# Designing a minibinder against a Streptomyces VCBS repeat-containing protein

Target, a VCBS repeat-containing protein from Streptomyces (possibly one domain of it): MRCPGAEPGGVVVSRGRGDGTFEPARLVLNDFGSAQGWTAAKHLRFLADVTGDGTPDIVGFGDEGVWVSHNDGEGGFEQAQLVCRGFGHDDDAGAWRVGRHPRFLADITGDGRVDIVGFGGPGVYVARNLFRRFRTR

Starting binder, a 67-residue minibinder: KPEPFNLFGEDEEIFVLNFKRPGDRSLSESERKKFSSMLEKATSIEEKIEVTREMYRAYERNRRERQ

Folding the sequences together gives this model.
């Protein structure tokens, strides 16, 4: 089994037992799977700590843009939300293509949170992670 | 309209370092040539990311000096 995003029903996880073995995989989110329209030919999926809380979140480069599902800290993930309208497969999202336009999550700005980096046709695109800047109260 | 809260900002928070476009003032001409060469030579993801960090530092320095 290569990756969680390959399951038709969505995201599955297997919990480690601490001795190098794993519990059976269980479905934890009905999204990012082929039943929800995600395919490896068109879309990229990553685990990254977007919020800075020490737990990995799910980040998907989908048709309409970038979707994030936050780790809830309790073995599951929250409903995915569209957080950026760029870096996506659709023309309106920039017509990004697997195999042609690499995309990654990395801390570019030095603030300890991952940012979005895309190597598109015109050049290098960076979207800053503004999570803390948009929190009001 | 998408989500009421945008974690990665709007279009104004996404910048493009178009090293092939003359007249783009986010980087000087010499900086663009340098970074274009560095990106062309970068073969791993880690190398490309590090070049991008250097490009971002130059962009931020230039922006601050201009206001």
């Amino acid at each position: 089994m290569r990756c969680p995003g390959a399951e038709p029903g969505g995201v599955v996880v297997s919990r480690g037992r601490g001795d190098g073995t794993f519990e059976p995989a269980r479905l934890v989110l009905n999204d990012f799977g082929s039943a929800q329209g995600w395919t490896a030919a068109k879309h990229l999926r990553f685990l990254a700590d977007v919020t800075g809380d020490g737990t990995p979140d799910i980040v998907g480069f989908g048709d309409e843009g970038v979707w994030v599902s936050h780790n809830d800290g309790e073995g599951g993930f929250e409903q995915a939300q569209l957080v950026c309208r760029g870096f996506g497969h659709d023309d309106d999202a920039g017509a990004w293509r697997v195999g042609r336009h690499p995309r990654f999550l990395a801390d570019i700005t030095g603030d300890g949170r991952v940012d979005i980096v895309g190597f598109g046709g015109p050049g290098v695109y960076v979207a800053r992670n503004l999570f803390r800047r948009f929190r009001t109260r | 309209k998408p989500e009421p809260f945008n974690l990665f900002g709007e279009d104004e928070e996404i910048f493009v370092l178009n090293f092939k476009r003359p007249g783009d003032r986010s980087l000087s001409e010499s900086e663009r040539k340098k970074f274009s060469s560095m990106l062309e030579k970068a073969t791993s993801i880690e190398e490309k990311i590090e070049v991008t960090r250097e490009m971002y530092r130059a962009y931020e320095r230039n922006r601050r000096e201009r206001q």

The binder covers a site built mostly from the target's strands, edged by loops and a short helical stretch at Leu130 and Phe131. Much of it is nonpolar: Val83, Phe104, Ala106, Ile108, Val124 and Ala127 all offer greasy surface. Charge comes from the target's Arg85, Asp107 and Arg128.

The starting binder meets this site with two segments. The first runs from Phe5 to Leu17. Its Leu7 pairs backbone to backbone with the target's Leu130, Phe8 sits among Val50, Val83, Ile116 and Ala127, and a short strand (Phe15 to Leu17) pairs with the target's Val126 and Val124. The second is the binder's helix 2, where Ile45, Lys48, Ile49, Thr52, Arg53, Met55 and Tyr56 line up along Phe104, Ala106, Ile108, Phe119 and Val124.

Everything said here about structure and binding is computed, not measured. Each design below is compared with the reference, meaning the best design so far.

## 1. K48P

The K48P change seems to hurt, and by a large margin in the predictions. The reference stays the starting binder. Lys48 lies in helix 2, resting against the target's Phe119. With proline there, the model no longer settles on a reliable arrangement of the two chains, so no replacement contact can be read. Proline lacks the backbone N-H that helices use for hydrogen bonding, so a disturbed helix 2 is a likely reason.

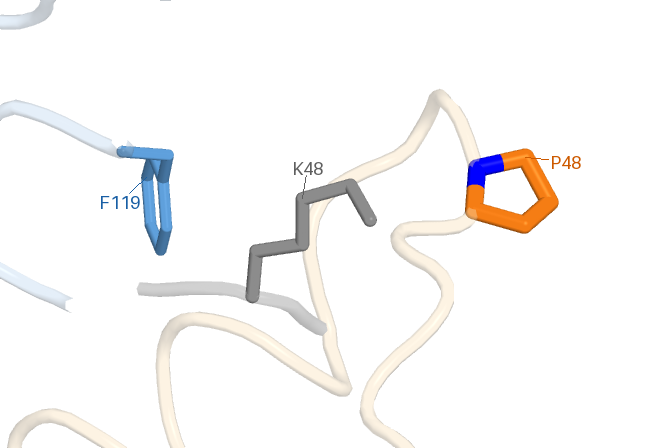
Close-up of K48P laid onto the earlier design's pose, with the old side chain in gray, the new one in orange and the target's Phe119 in blue. Here and below, any dashes link polar atoms that lie close in one sampled model; a bond that most other predictions lack is treated as absent in the text.

## 2. F8V/V16Q

Carrying F8V/V16Q, the complex with the target is predicted to be about as stable as the reference, which stays in place. Phe8, in the loop before the strand, had broad contact with the target, from Val50 and Val83 to Asn129. Val8 keeps only a light touch on the target's Arg135. Gln16, in the strand, still lies against Tyr125, as Val16 did. The whole pose shifts, and Leu7 loses its backbone hydrogen bond with Leu130. The contacts don't explain why so much can go at so little predicted cost.

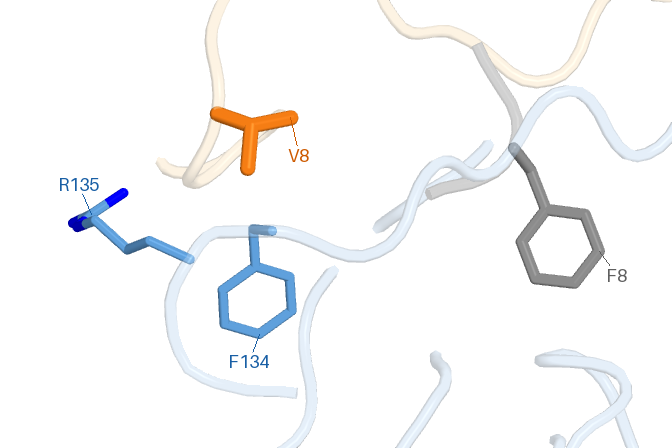
Close-up of F8V, with the old binder laid onto the new pose, near the target's Phe134 and Arg135.

## 3. F8Q/I49N

Here's what F8Q/I49N does to this binder: it lowers the predicted affinity. The reference is unchanged. Both substitutions put a polar amide where a nonpolar side chain had been, Phe8 in its broad loop contact and Ile49 in helix 2 against the target's Ala106. Neither new residue has a dependable position in the model. An amide is a poorer match than isoleucine for a nonpolar neighbor like Ala106, which may contribute, but the paired test can't say which substitution does the damage.

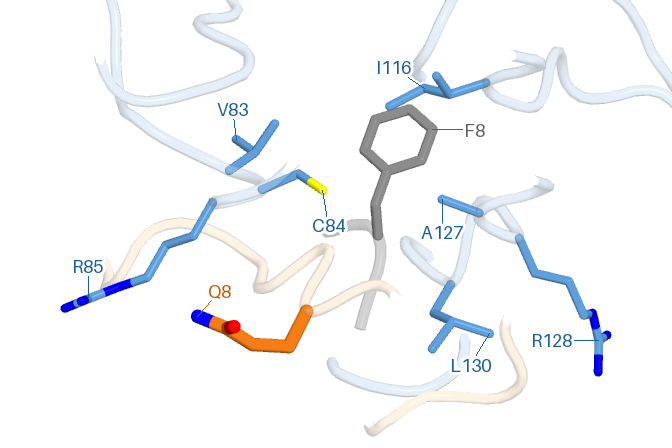
Close-up of F8Q laid onto the earlier design's pose, among target residues including Val83, Ile116, Ala127 and Arg128.

## 4. L7I

With L7I, the predicted association of this binder with the target seems to hold, at about the level of the reference, which is kept. Leu7 sits in the loop, against the target's Val83 and Phe131, with a backbone hydrogen bond to Leu130. Ile7 has only slight contact with Arg128, Leu130 and Phe131. The two side chains are equally nonpolar and nearly the same size, which may be why the exchange is tolerated, though the thinner contacts alone would not have suggested it.

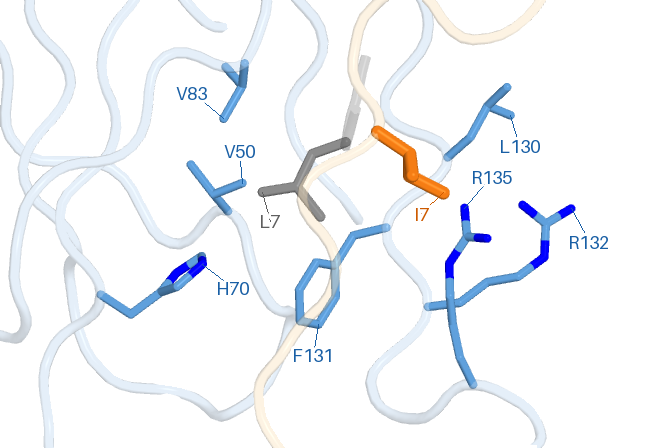
Close-up of L7I, with the target's Val83, Leu130 and Phe131 among the residues drawn.

## 5. F8D

The F8D change seems to do nothing much to predicted binding, and the reference carries on. This substitution trades a large aromatic ring for a small, negatively charged side chain. Asp8 has no lasting contact with the target, whereas Phe8 had touched seven of its residues. The pose moves as well, and neighboring Leu7 loses both its backbone hydrogen bond with Leu130 and its packing against Phe131. Nothing in the remaining contacts accounts for the steady result.

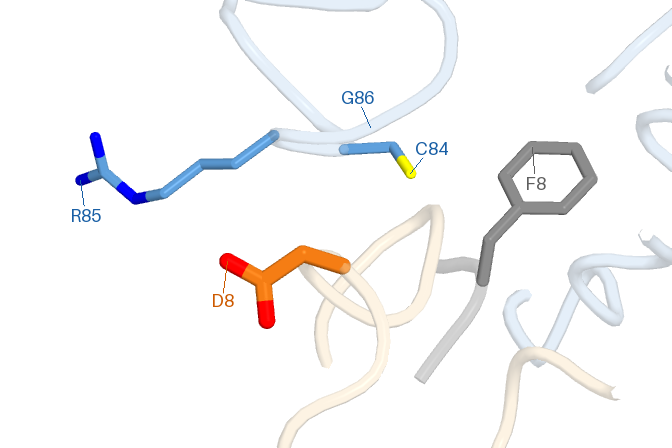
Close-up of F8D, with the old binder laid onto the new pose, near the target's Cys84, Arg85 and Gly86.

## 6. E3K/R53H

Carrying E3K/R53H, the complex with the target is predicted to be less stable than the reference, which remains the starting binder. Glu3, in the loop near the binder's start, had only grazed the target's Gln81. Arg53, in helix 2, did more: its side chain hydrogen-bonded to the backbone of Asp107 and lay along Ile108. Neither Lys3 nor His53 is placed reliably. Histidine is shorter than arginine and usually uncharged, so it may not replace those contacts, but E3K came along too and its share is unknown.

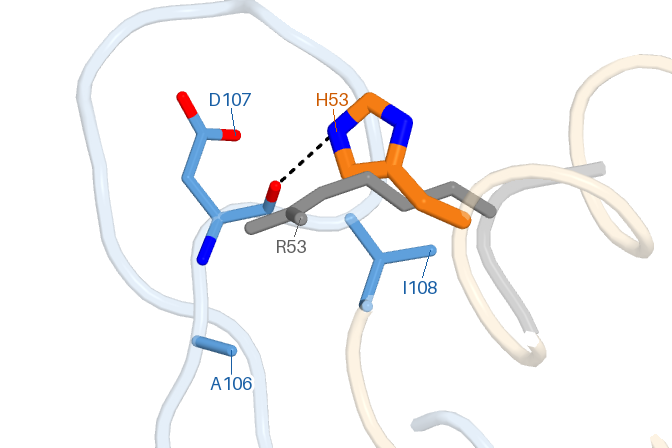
Close-up of R53H, with the target's Ala106, Asp107 and Ile108.

## 7. E3G/F5E

Here's what E3G/F5E does to this binder: it keeps predicted affinity about unchanged, and the reference with it. Gly3 makes no lasting contact. Phe5, in the same loop, had packed against the target's Phe134; Glu5 instead lightly meets Leu82 and Val83. Farther along, the binder's Glu13 forms a salt bridge with the target's Arg128. That new pairing of opposite charges may offset the lost aromatic contact.

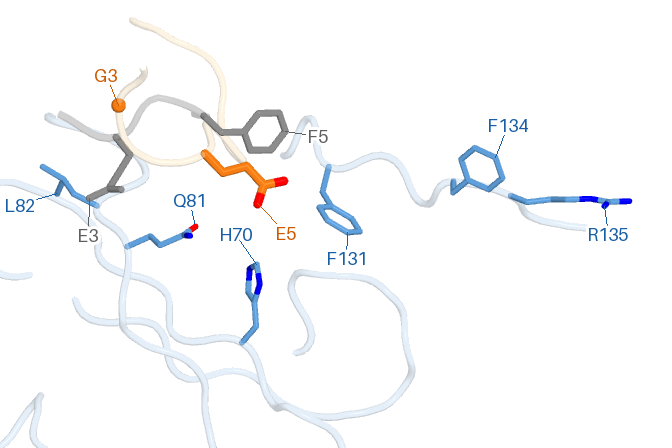
Close-up of F5E and E3G, with the target's Gln81, Leu82 and Phe134 among the residues drawn.

## 8. F15V/I45F

With F15V/I45F, the association of this binder with the target seems to hold in the predictions, roughly level with the reference, which stays. Position 15 opens the binder's strand. Val15 keeps the backbone hydrogen bond with the target's Val126 but loses the side-chain packing Phe15 had there. In helix 2, Phe45 rests on Phe104, just as Ile45 did. Ile49 also reaches Ile108, and Tyr56 reaches Arg128. These small gains may balance the smaller side chain at 15.

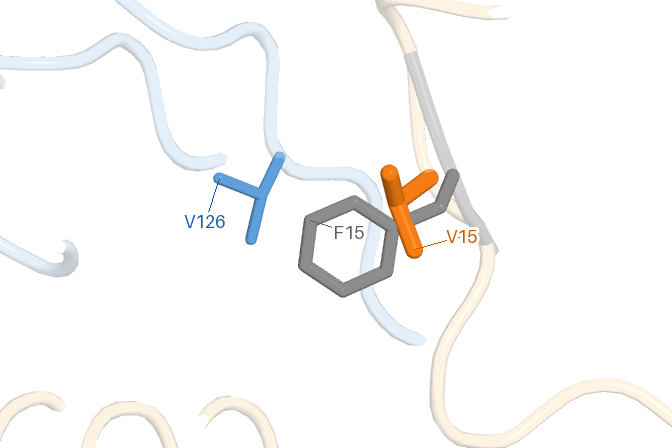
Close-up of F15V beside the target's Val126.

## 9. F5M/T52N

The F5M/T52N change seems to hurt, with a large predicted loss, so the reference does not move. Phe5 had packed against the target's Phe134 from the loop, and Thr52 had met Ile108 from helix 2. In the new model neither Met5 nor Asn52 can be placed with any confidence. The contacts therefore give no reason for the size of the drop, and the pair leaves open which substitution is responsible.

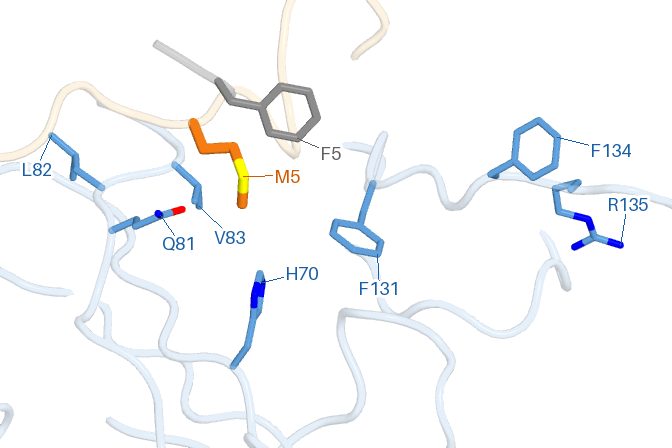
Close-up of F5M, with the target's Leu82, Val83, Phe131 and Phe134 among the residues drawn.

## 10. I14L

Carrying I14L, the complex with the target is predicted to be about as stable as the reference, which is retained. Ile14 sits at the end of the loop, just before the strand, among the target's Cys84, Phe87, Tyr125 and Ala127. Leu14, a side chain of the same size and polarity, has no lasting contact with any of them. Why that loss goes unpunished is not visible in the contacts.

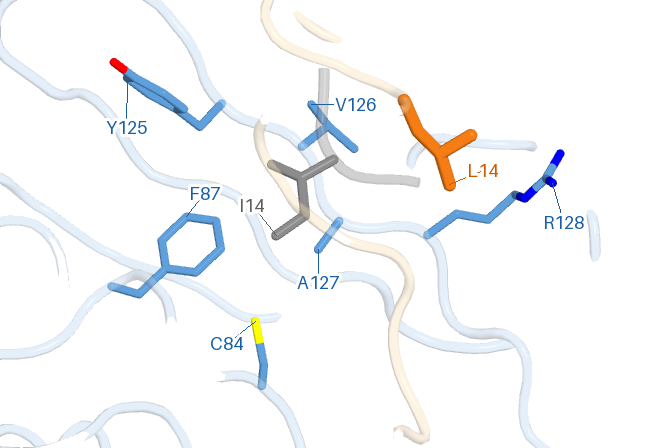
Close-up of I14L, with the target's Cys84, Phe87, Tyr125 and Ala127 among the residues drawn.

## 11. P2A/F15H

Here's what P2A/F15H does to this binder: predicted affinity stays about where it was, and so does the reference. Position 2, near the binder's start, has no lasting contact before or after. His15 keeps the strand's backbone hydrogen bond with the target's Val126 but not the packing of Phe15. Tyr56, in helix 2, now packs against Val126 instead. That substitute contact, together with the preserved backbone bond, may explain the even result.

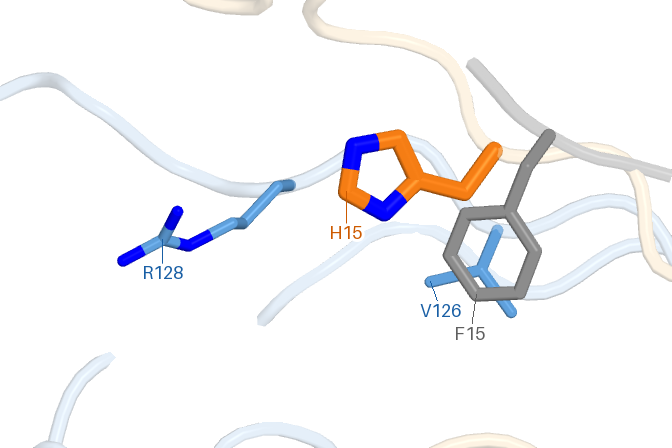
Close-up of F15H, with the target's Val126 and Arg128.

## 12. G9E/I45P

With G9E/I45P, the association of this binder with the target is predicted to improve, and this design becomes the reference. Gly9, in the loop, had only brushed the target's Val83, Arg128 and Leu130. Glu9 lies against Ala127, Arg128 and Leu130, pairs its backbone with that of Arg128, and uses its side chain both to hydrogen-bond to Arg128's backbone and to form a salt bridge with it. Nearby, Glu10 gains contact with Cys84 and Arg85, and Tyr56 hydrogen-bonds to Arg128. Phe8 lets go of Arg128 and Ile14 of Phe87. In helix 2, Pro45 still packs on Phe104. A negative side chain facing a positive one is the likeliest source of the gain, though I45P was never tested apart from it.

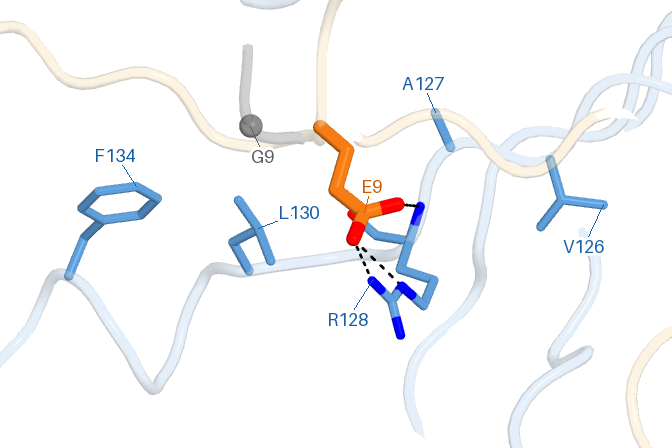
Close-up of G9E, with the target's Ala127, Arg128 and Leu130 among the residues drawn.

## 13. F15I

The F15I change seems to help: predicted binding improves, and Ile15 joins Glu9 and Pro45 in the reference. The strand's backbone hydrogen bond with the target's Val126 survives. The side chain at 15 now packs against Arg128 rather than Val126, and neighboring Ile14 regains Phe87. A smaller, nonpolar side chain may simply fit better here, but the inference is weak, since valine, also small and nonpolar, brought no gain when it was tried alongside I45F in the earlier reference.

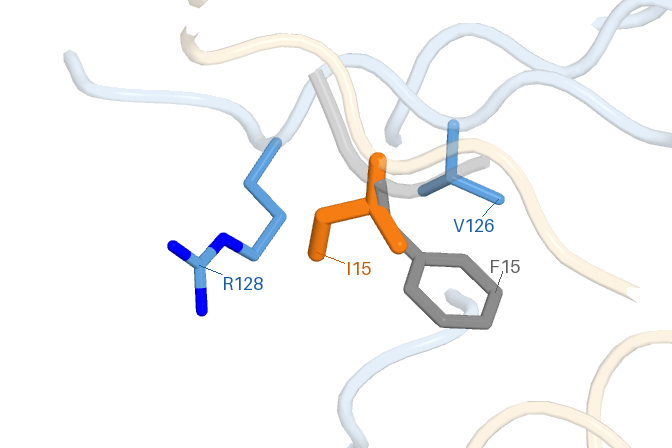
Close-up of F15I, with the target's Val126 and Arg128.

## 14. E13L

Carrying E13L, the complex with the target is predicted to be less stable than the reference, which stays put. Glu13, in the loop, has no lasting contact in the reference. Leu13 does find one, against the target's Tyr125, and the strand gains backbone hydrogen bonds from Ile15 to Val124 and from Leu17 to Pro122. But Glu9 loses its packing on Ala127 and its side-chain hydrogen bond to the backbone of Arg128, and Glu10 loses its salt bridge with Arg85. The lost polar contacts may cost more than the added ones return.

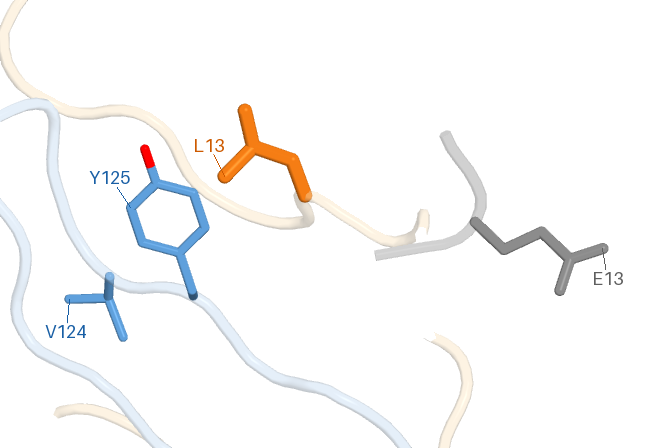
Close-up of E13L, with the old binder laid onto the new pose, near the target's Val124 and Tyr125.

## 15. K1Q/T52A

Here's what K1Q/T52A does to this binder: it keeps affinity about unchanged, as far as the predictions show, and the reference stands. Position 1 makes no lasting contact with either residue. Thr52, in helix 2, had packed on the target's Ile108 and Val124; Ala52 packs on Phe119. Glu10 loses its salt bridge with Arg85. Alanine is small and nonpolar, which suits this greasy patch and may be why the swap is tolerated.

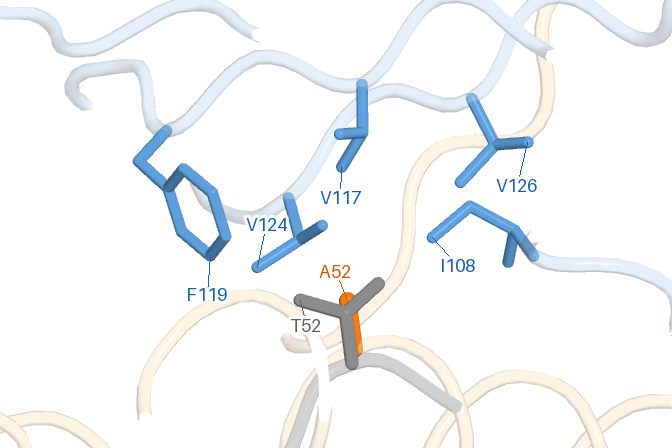
Close-up of T52A, with the target's Ile108, Phe119 and Val124 among the residues drawn.

## 16. F8L/K48A

With F8L/K48A, the predicted association of this binder with the target seems to deteriorate, and the reference is kept. Phe8 had covered Val50, Val83, Asp115, Ile116, Ala127 and Asn129; Leu8 packs only on Leu130. In helix 2, Ala48 holds on to Phe119 but not Phe104, which Lys48 had also reached. The pose shifts, Leu7 leaves Phe131, and Glu9 loses Ala127 and its backbone hydrogen bond with Arg128. Two smaller side chains cover less of the target, a plausible reason, but their effects can't be separated.

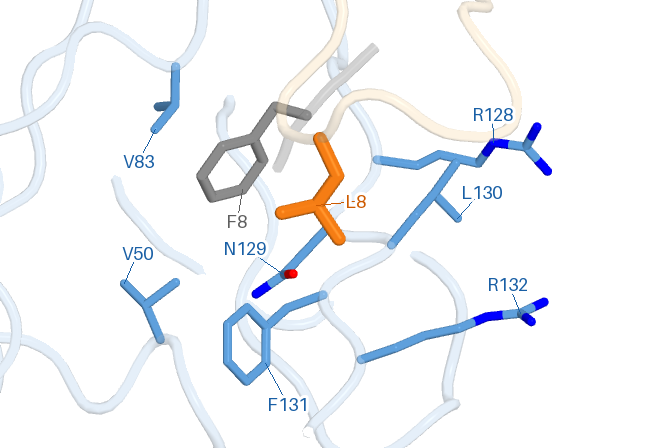
Close-up of F8L, with the target's Val50, Val83, Asn129 and Leu130 among the residues drawn.

## 17. L17M

The L17M change seems to do little to predicted binding, and the reference remains. Position 17 is in the binder's strand, where Leu17 has a backbone hydrogen bond with the target's Val124. Met17 keeps that bond and also packs its side chain on Val124. Meanwhile the binder's Arg63 comes close to the target's Arg128. Repulsion between these two positive charges may cancel what the extra packing offers.

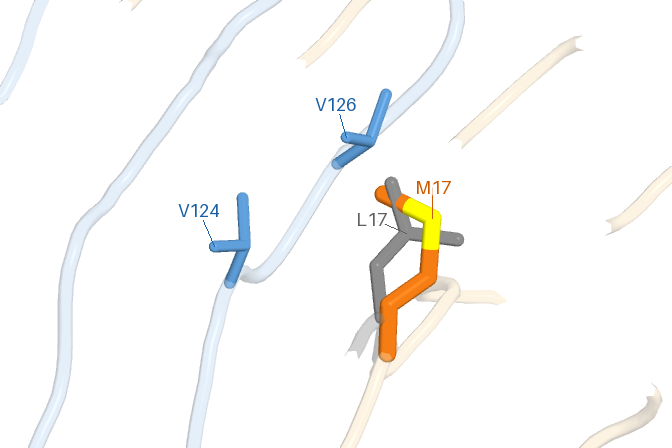
Close-up of L17M, with the target's Val124 and Val126.

## 18. L17F

Carrying L17F, the complex with the target is predicted to be more stable than the reference, so Phe17 is carried forward. The backbone hydrogen bond with the target's Val124 is kept, and the aromatic ring packs on that same valine. Just beyond the strand, the binder's Phe19 gains a backbone hydrogen bond with Pro122. Phenylalanine's large nonpolar surface suits Val124, but methionine touched it too without a gain, so the added bond at Phe19 may matter as well.

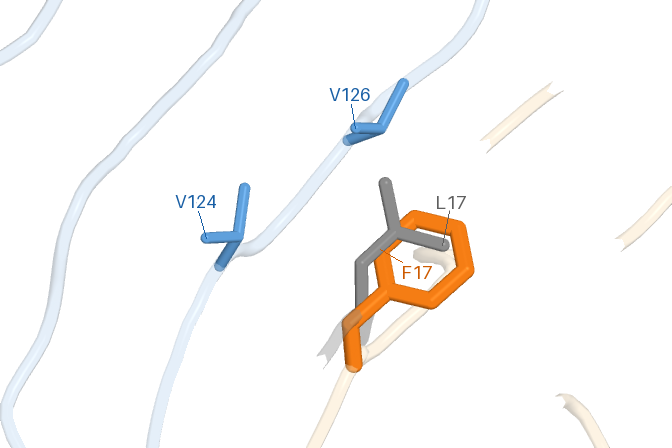
Close-up of L17F, with the target's Val124 and Val126.

## 19. K1Q

Here's what K1Q does to this binder: predicted affinity stays about the same, and the reference does not change. Lys1, at the very start of the chain, has no lasting contact with the target, and neither does Gln1. A residue that doesn't meet the target has little direct way to affect binding, which fits the result.

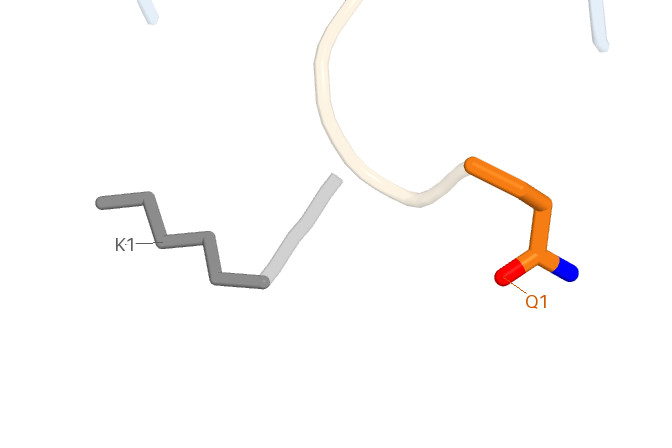
Close-up of K1Q, with the old binder laid onto the new pose and no target residue close enough to be drawn.

## The final design

The best design overall carries G9E, I45P, F15I and L17F, and is predicted to bind far better than the starting binder.

Final binder: KPEPFNLFEEDEEIIVFNFKRPGDRSLSESERKKFSSMLEKATSPEEKIEVTREMYRAYERNRRERQ

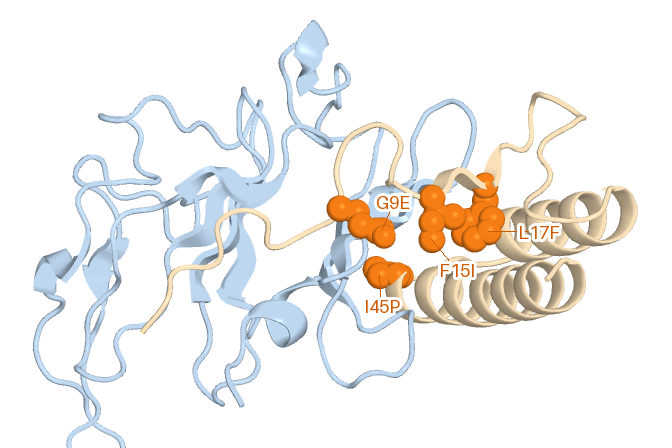
The whole final complex, with the target in pale blue, the binder in pale orange and the side chains that differ from the start as orange spheres.

## What this target wants from a binder

The predictions favor negative charge in the loop facing the target's Arg85 and Arg128. In the final model, Glu9 and Glu60 form salt bridges with Arg128, while Glu10 and Asp11 do so with Arg85. The case for glutamate at 9 is good but not isolated, since I45P arrived with it. Position 13 is best left as glutamate: leucine there, tested alone, is predicted to weaken binding despite touching the target.

The strand at 15 to 17 wants to keep its backbone pairing with Val126 and Val124. Isoleucine is favored at 15 and phenylalanine at 17, each supported by a test on its own; valine and histidine at 15, in paired tests, and methionine at 17 were merely tolerated.

Helix 2 should present nonpolar side chains to Phe104, Ala106 and Ile108, with Arg53 reaching the backbone of Asp107. Proline at 48 is the clearest thing to avoid. Proline at 45 is accepted, at least beside Glu9, so the helix does not reject it everywhere. Asparagine at 49 and histidine at 53 are suspects rather than proven faults, because each was tested with a partner.

Position 8 stays unsettled. Phenylalanine has the widest contact, yet aspartate alone held level, as did valine in a pair, while the pairs containing glutamine and leucine did worse. Keeping phenylalanine is the cautious choice. Positions 1 and 2 make no lasting contact and offer little to work with.